A helical minibinder against an ATP synthase delta/epsilon domain

An exposed phenylalanine, flanked by methionines on neighbouring strands, marked the binding site on the target, an ATP synthase F1 complex delta/epsilon subunit N-terminal domain-containing protein from the Terrabacteria group. All structures and binding outcomes here were estimated computationally, and none was measured.

Target sequence: MDGIKVKVFDIRNGMRVYDNIKIIRIISKDYNLLIMKDYLPIIGEIEGSVDIKNDVVNESFKNIKAFYMNSDNVFNLMIKEG

Starting binder, 77 residues: MKKKKEEEELDEEGEKILTELFNEIFELFGPLYKAAKKFSKKDYKRANKAMSLLLDLENEVRKRLKKKKKKKKKKKK

A model of the two together, with the target as the first chain:
Amino acid sequence: MDGIKVKVFDIRNGMRVYDNIKIIRIISKDYNLLIMKDYLPIIGEIEGSVDIKNDVVNESFKNIKAFYMNSDNVFNLMIKEG
Amino acid sequence: MKKKKEEEELDEEGEKILTELFNEIFELFGPLYKAAKKFSKKDYKRANKAMSLLLDLENEVRKRLKKKKKKKKKKKK
């Protein structure tokens, strides 16, 4: 109902939680993906960028290597630096 | 000289443990991704919930170690 809950895990900064996300854009060297509310369950790997947006949030995680999982409007992004 | 004292030695052990945990969680995605070829939609949902719980746990322990580490180590010693 209220969009997607996004959890971003970074070894350096810990966890960040964003509520009510409308759009997640994933840009990888192998594919680009747009995730919106009620998107199918997926597991993926990304080397590239992830943008998350709603009416007030516009965050961009650039030049990352990470894994993500999405289901039931919960998006987990685990960023590994280095 | 500076290495011989204080809470930073205690923080060092905690930091190592958390780094290992984070890395192990990260390494779990590889096998999970391969197994996902056989997942139903329910299996994906279960996997996502399980990973969320692990990540929440790691984060909660990390926060506690930052704030309470010396108190906990002092009591053990």

The binder laid two helices across the target's strands, covering Phe9, Ile43, Phe67, Met69 and Met78. Each design was made from, and compared with, the best one so far, called the parent sequence.

The first design changed phenylalanine 26 to tyrosine and leucine 55 to isoleucine, and was predicted to bind more weakly than the parent sequence. Phe26 had rested on target Ala66, Phe67, Met78 and Lys80, and Leu55 on target Phe9, Asn76 and Met78. No reliable pose emerged; the added hydroxyl or the altered branching may have fitted poorly.

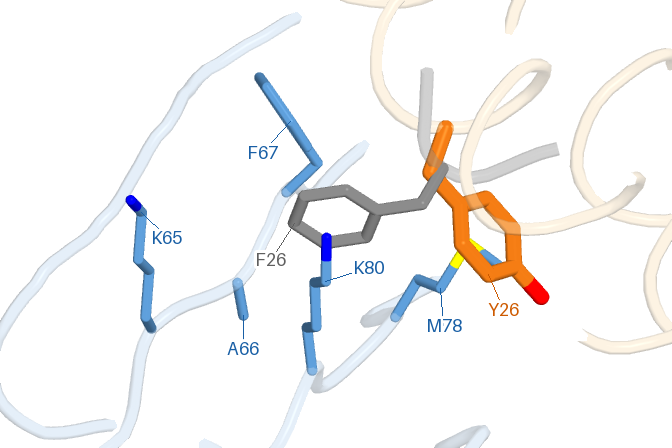
Phenylalanine 26 (gray) to tyrosine (orange), overlaid on the parent pose beside target Phe67, Met78 and Lys80 (blue). In every panel, a dashed line is a polar contact in that particular model; the text goes by what most predictions agree on, which may be fewer bonds.

Swapping lysine 4 to valine and leucine 55 to phenylalanine raised predicted binding greatly. Position 4 made no lasting contact either way. Phe55 kept the leucine's partners and also reached target Met15 and Leu77, so the broader ring probably filled this largely nonpolar patch better. Binder Asn48 also gained a backbone hydrogen bond to target Asn76. Both swaps were carried forward.

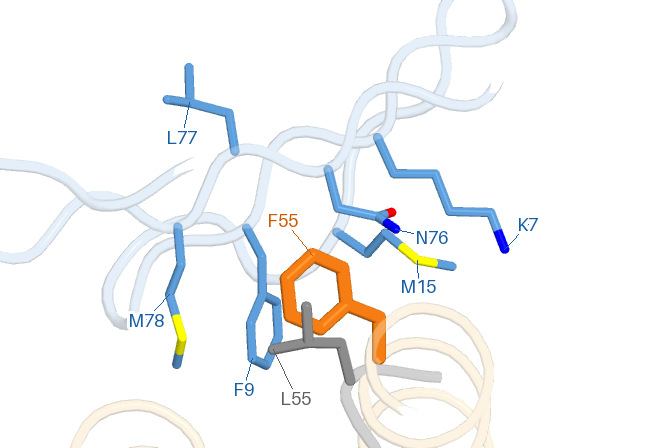
Leucine 55 to phenylalanine, with target Phe9, Met15, Asn76, Leu77 and Met78.

Versus the new parent sequence, the design changing glutamate 7 to isoleucine and phenylalanine 26 to histidine was predicted to be a much weaker binder. It could not be placed with confidence. Glu7 had no settled target partner, so the likelier cause was putting a polar ring against target Phe67 and Met78.

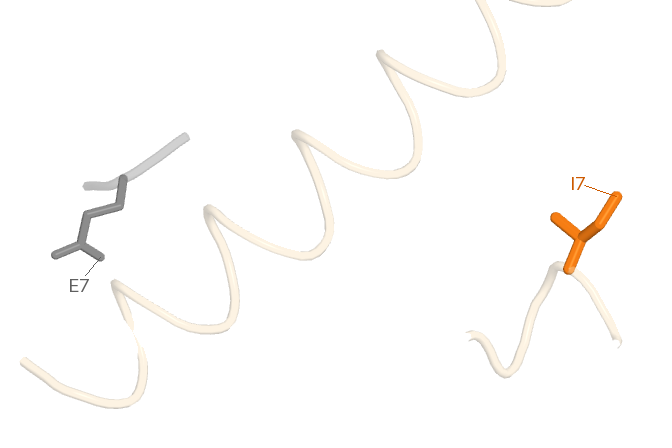
Glutamate 7 to isoleucine, overlaid on the parent pose, with no target residue nearby.

With tyrosine 44 to threonine and phenylalanine 55 to tyrosine, the binder was expected to bind more weakly. Thr44 still touched target Pro41, Ile42 and Ile43, but Tyr55 lost target Met15, and binder Asn48 lost its hold on target Ser71. A hydroxyl may suit the patch around position 55 poorly, though neither swap was tested alone.

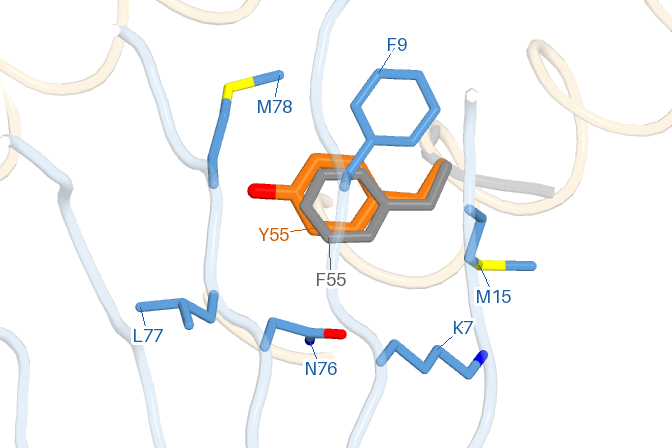
Phenylalanine 55 to tyrosine, with target Phe9, Met15, Asn76 and Met78.

Changing phenylalanine 29 to tyrosine and methionine 51 to proline lowered computed binding sharply and left no dependable pose. Phe29 had lain against target Ile43, Phe67, Met69 and Met78, and binder Met51 against target Met69. Proline lacks the amide hydrogen a helix needs and may have distorted the second helix.

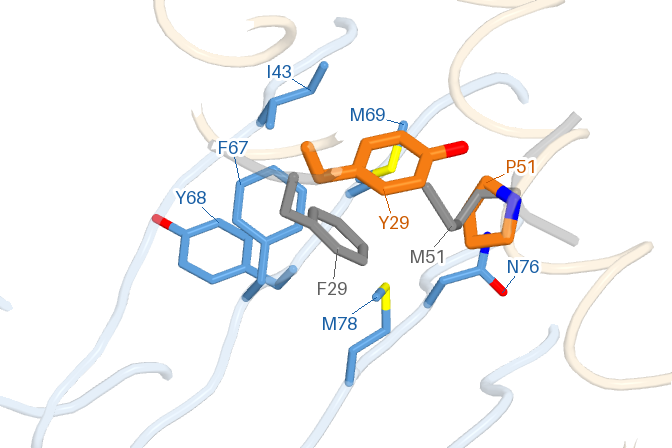
Phenylalanine 29 to tyrosine and methionine 51 to proline, with target Phe67, Met69 and Met78.

Against the parent sequence, alanine 36 to histidine with tyrosine 44 to glutamate gave a far weaker predicted binder, of uncertain placement. Ala36 had only grazed target Ile43, while binder Tyr44 had covered target Pro41 through Ile43. Crowding or a charge beside this hydrophobic edge could explain the loss.

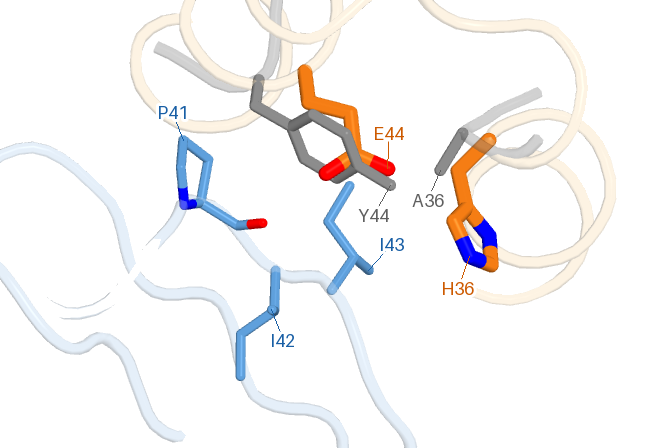
Tyrosine 44 to glutamate and alanine 36 to histidine, with target Pro41, Ile42 and Ile43.

The next design combined phenylalanine 22 to asparagine, isoleucine 25 to tyrosine, phenylalanine 29 to asparagine and lysine 45 to arginine. It was modelled as binding far more weakly, without a clear pose. The first three positions had all touched target Met78, and binder Lys45 had paired with target Asp72. Trading two rings for small amides plausibly stripped the hydrophobic centre.

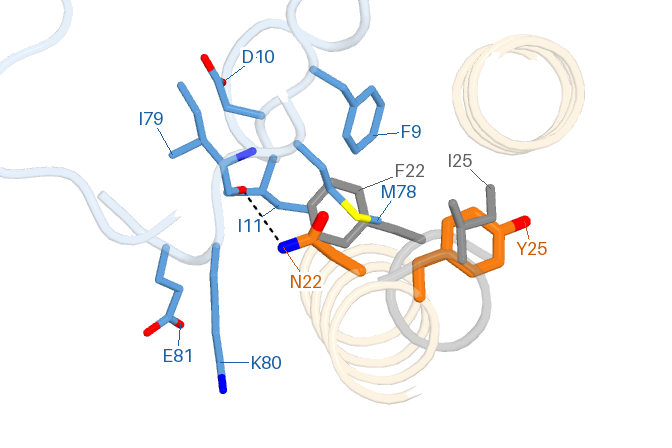
Phenylalanine 22 to asparagine and isoleucine 25 to tyrosine, with target Phe9, Ile11 and Met78.

Together, glycine 30 to tryptophan and phenylalanine 55 to leucine cut predicted binding steeply, and the complex became uncertain. Gly30 had just brushed target Phe67, perhaps leaving too little room for tryptophan, while leucine gave up the ring that lay on target Phe9 and Met15.

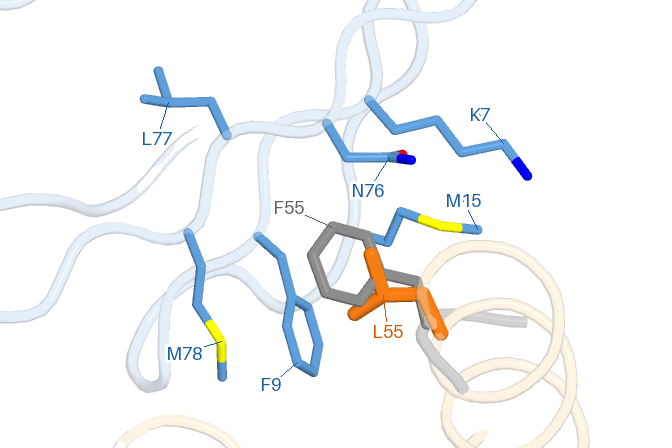
Phenylalanine 55 to leucine, overlaid on the parent pose beside target Phe9, Met15 and Met78.

Compared with the parent sequence, a design with phenylalanine 26 to valine, leucine 32 to isoleucine, asparagine 48 to histidine and serine 52 to asparagine was computed to be much weaker. Asn48 had hydrogen-bonded to target Ser71, Val74 and Asn76, and binder Ser52 to target Lys7. Without a trustworthy pose, damage to these bonds could not be separated from lost packing on target Phe67 and Met69.

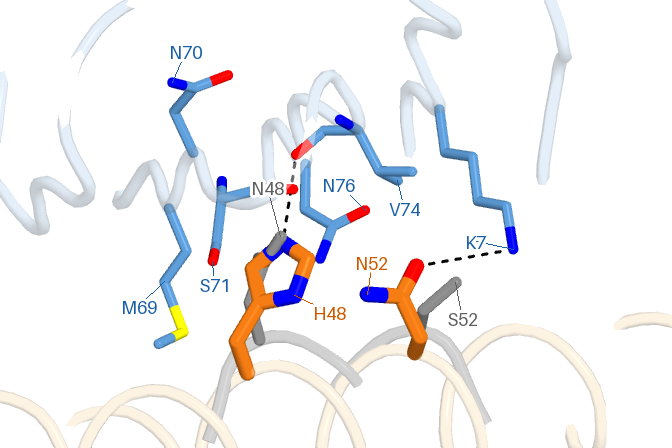
Asparagine 48 to histidine and serine 52 to asparagine, with target Lys7, Ser71, Val74 and Asn76.

Another design took phenylalanine 22 to methionine, tyrosine 44 to aspartate, phenylalanine 55 to leucine and aspartate 56 to asparagine. It was predicted to bind far more weakly and found no convincing placement. Three interface rings went at once, along with the charge that had paired with target Lys7, and any of these losses could have mattered.

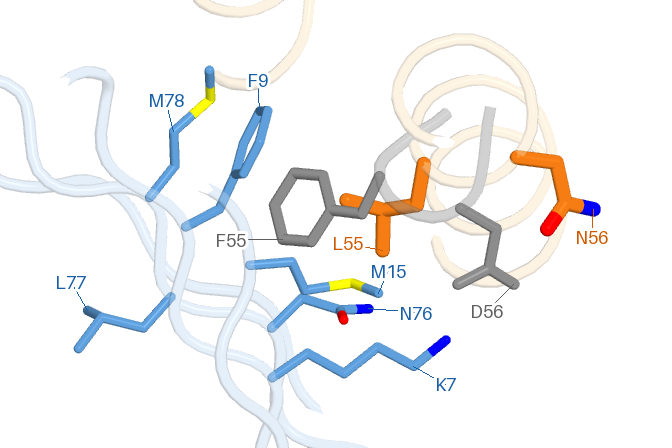
Phenylalanine 55 to leucine and aspartate 56 to asparagine, overlaid on the parent pose beside target Lys7 and Phe9.

Swapping lysine 5 to isoleucine and methionine 51 to isoleucine raised modelled binding. Position 5 stayed without a steady partner. Position 51 shifted its contact from target Met69 to Asn76, while binder Tyr44 picked up target Met69. The compact isoleucine may have seated the helix better, though the contacts gave no clear reason. Both swaps entered the parent sequence.

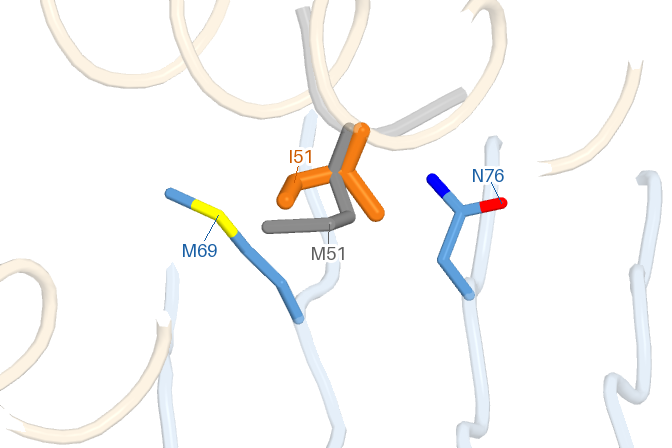
Methionine 51 to isoleucine, with target Met69 and Asn76.

Relative to this parent sequence, tyrosine 44 to asparagine with aspartate 56 to serine made a much weaker predicted binder, with no secure pose. The swaps removed a ring from target Pro41, Ile42, Ile43 and Met69 and the salt bridge to target Lys7, presumably loosening both ends of the second helix's footprint.

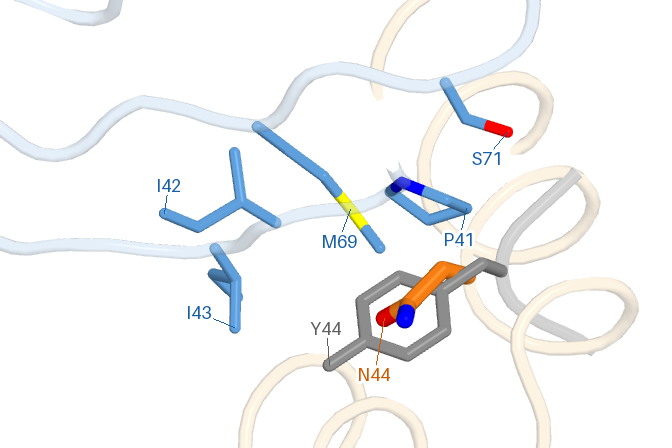
Tyrosine 44 to asparagine, overlaid on the parent pose beside target Pro41, Ile43 and Met69.

A design carrying phenylalanine 26 to leucine, alanine 36 to tyrosine, alanine 47 to glutamate and phenylalanine 55 to leucine was expected to bind far more weakly. Its pose was unresolved. Both rings had bordered target Met78, and the alanines had faced target Ile43 and Met69, where bulk or charge may have been hard to accommodate.

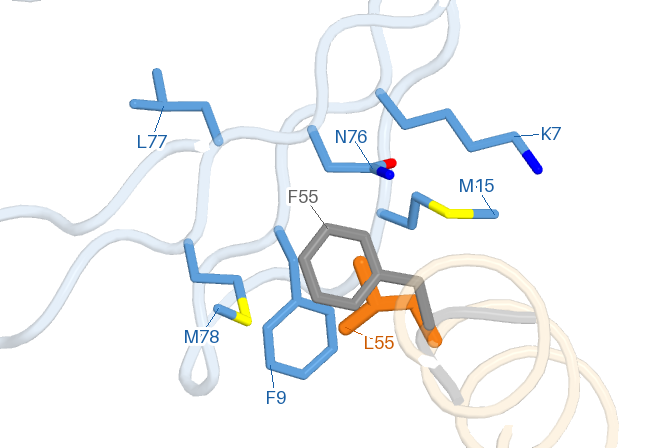
Phenylalanine 55 to leucine, with target Phe9, Asn76, Leu77 and Met78.

Changing phenylalanine 22 to histidine and lysine 45 to aspartate kept predicted binding about steady. His22 retained target Phe9, Asp10, Ile11 and Met78 and added a hydrogen bond to the backbone of target Ile79. Binder Asp45 hydrogen-bonded to target Ser71 but set a like charge near target Asp72, which the lysine had touched. Gains and losses may have cancelled, and neither swap was kept.

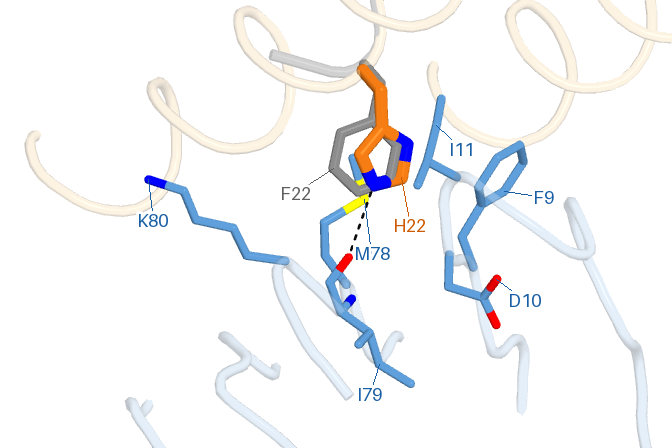
Phenylalanine 22 to histidine, with target Phe9, Ile11, Met78 and Ile79.

Versus the parent sequence, the design with phenylalanine 29 to valine, glycine 30 to lysine, tyrosine 44 to leucine and lysine 77 to glutamine was predicted to be the stronger binder. Val29 kept target Phe67 and Met78 and added Met69, while binder Lys30 and Tyr33 gained target Phe67. Leu44 held target Pro41 and Ile43 but gave up Ile42 and Met69, and binder position 77 remained free. Better enclosure of Phe67 may have helped, but no swap was isolated. All four were carried forward.

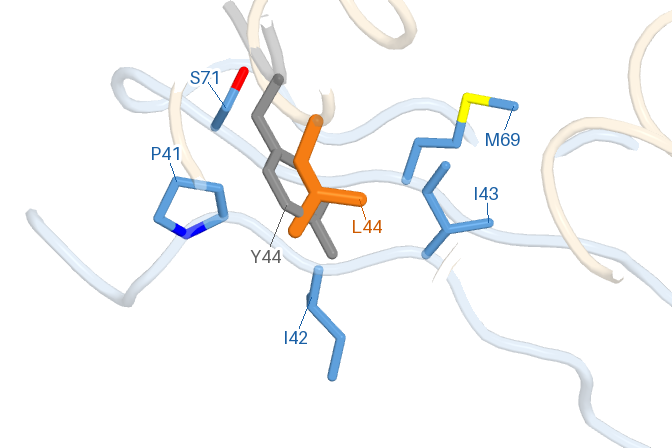
Tyrosine 44 to leucine, with target Pro41, Ile42, Ile43 and Met69.

With asparagine 48 to glutamine and glutamate 58 to threonine, the binder was computed to bind far more weakly. Gln48 kept the hydrogen bond to the backbone of target Val74 but lost those to Ser71 and Asn76, whereas position 58 touched target Phe9 either way. The extra methylene probably pushed the amide out of register.

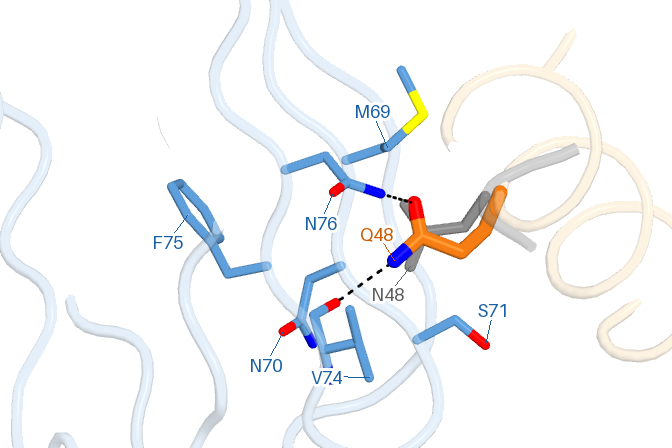
Asparagine 48 to glutamine, with target Met69, Ser71, Val74 and Asn76.

The best design overall carried Val4, Ile5, Val29, Lys30, Leu44, Ile51, Phe55 and Gln77. It had a confidently modelled interface and was predicted to bind far more strongly than the start.

Final sequence: MKKVIEEEELDEEGEKILTELFNEIFELVKPLYKAAKKFSKKDLKRANKAISLLFDLENEVRKRLKKKKKKKKKKKQ

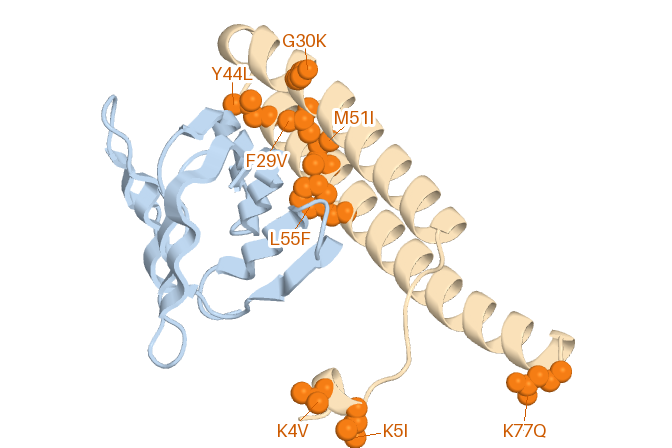
The final complex, with the target pale blue, the binder pale orange and the changed side chains as orange spheres.

The predictions favored a hydrophobic cover for target Phe9, Phe67 and Met78, built from binder Phe55, Phe26 and a ring at position 22, where histidine appeared tolerable. Aliphatic side chains sufficed at binder positions 29, 44 and 51. Beside this core they favored binder Asn48, hydrogen-bonded to target Ser71, Val74 and Asn76, and the best design retained Ser52 and Asp56 facing target Lys7.

They disfavored lengthening Asn48, replacing Phe26 or Phe55, proline within the second helix, acidic or small polar residues at position 44, and bulky rings at positions 30 and 36. Because every design combined swaps, each of these preferences remained an inference.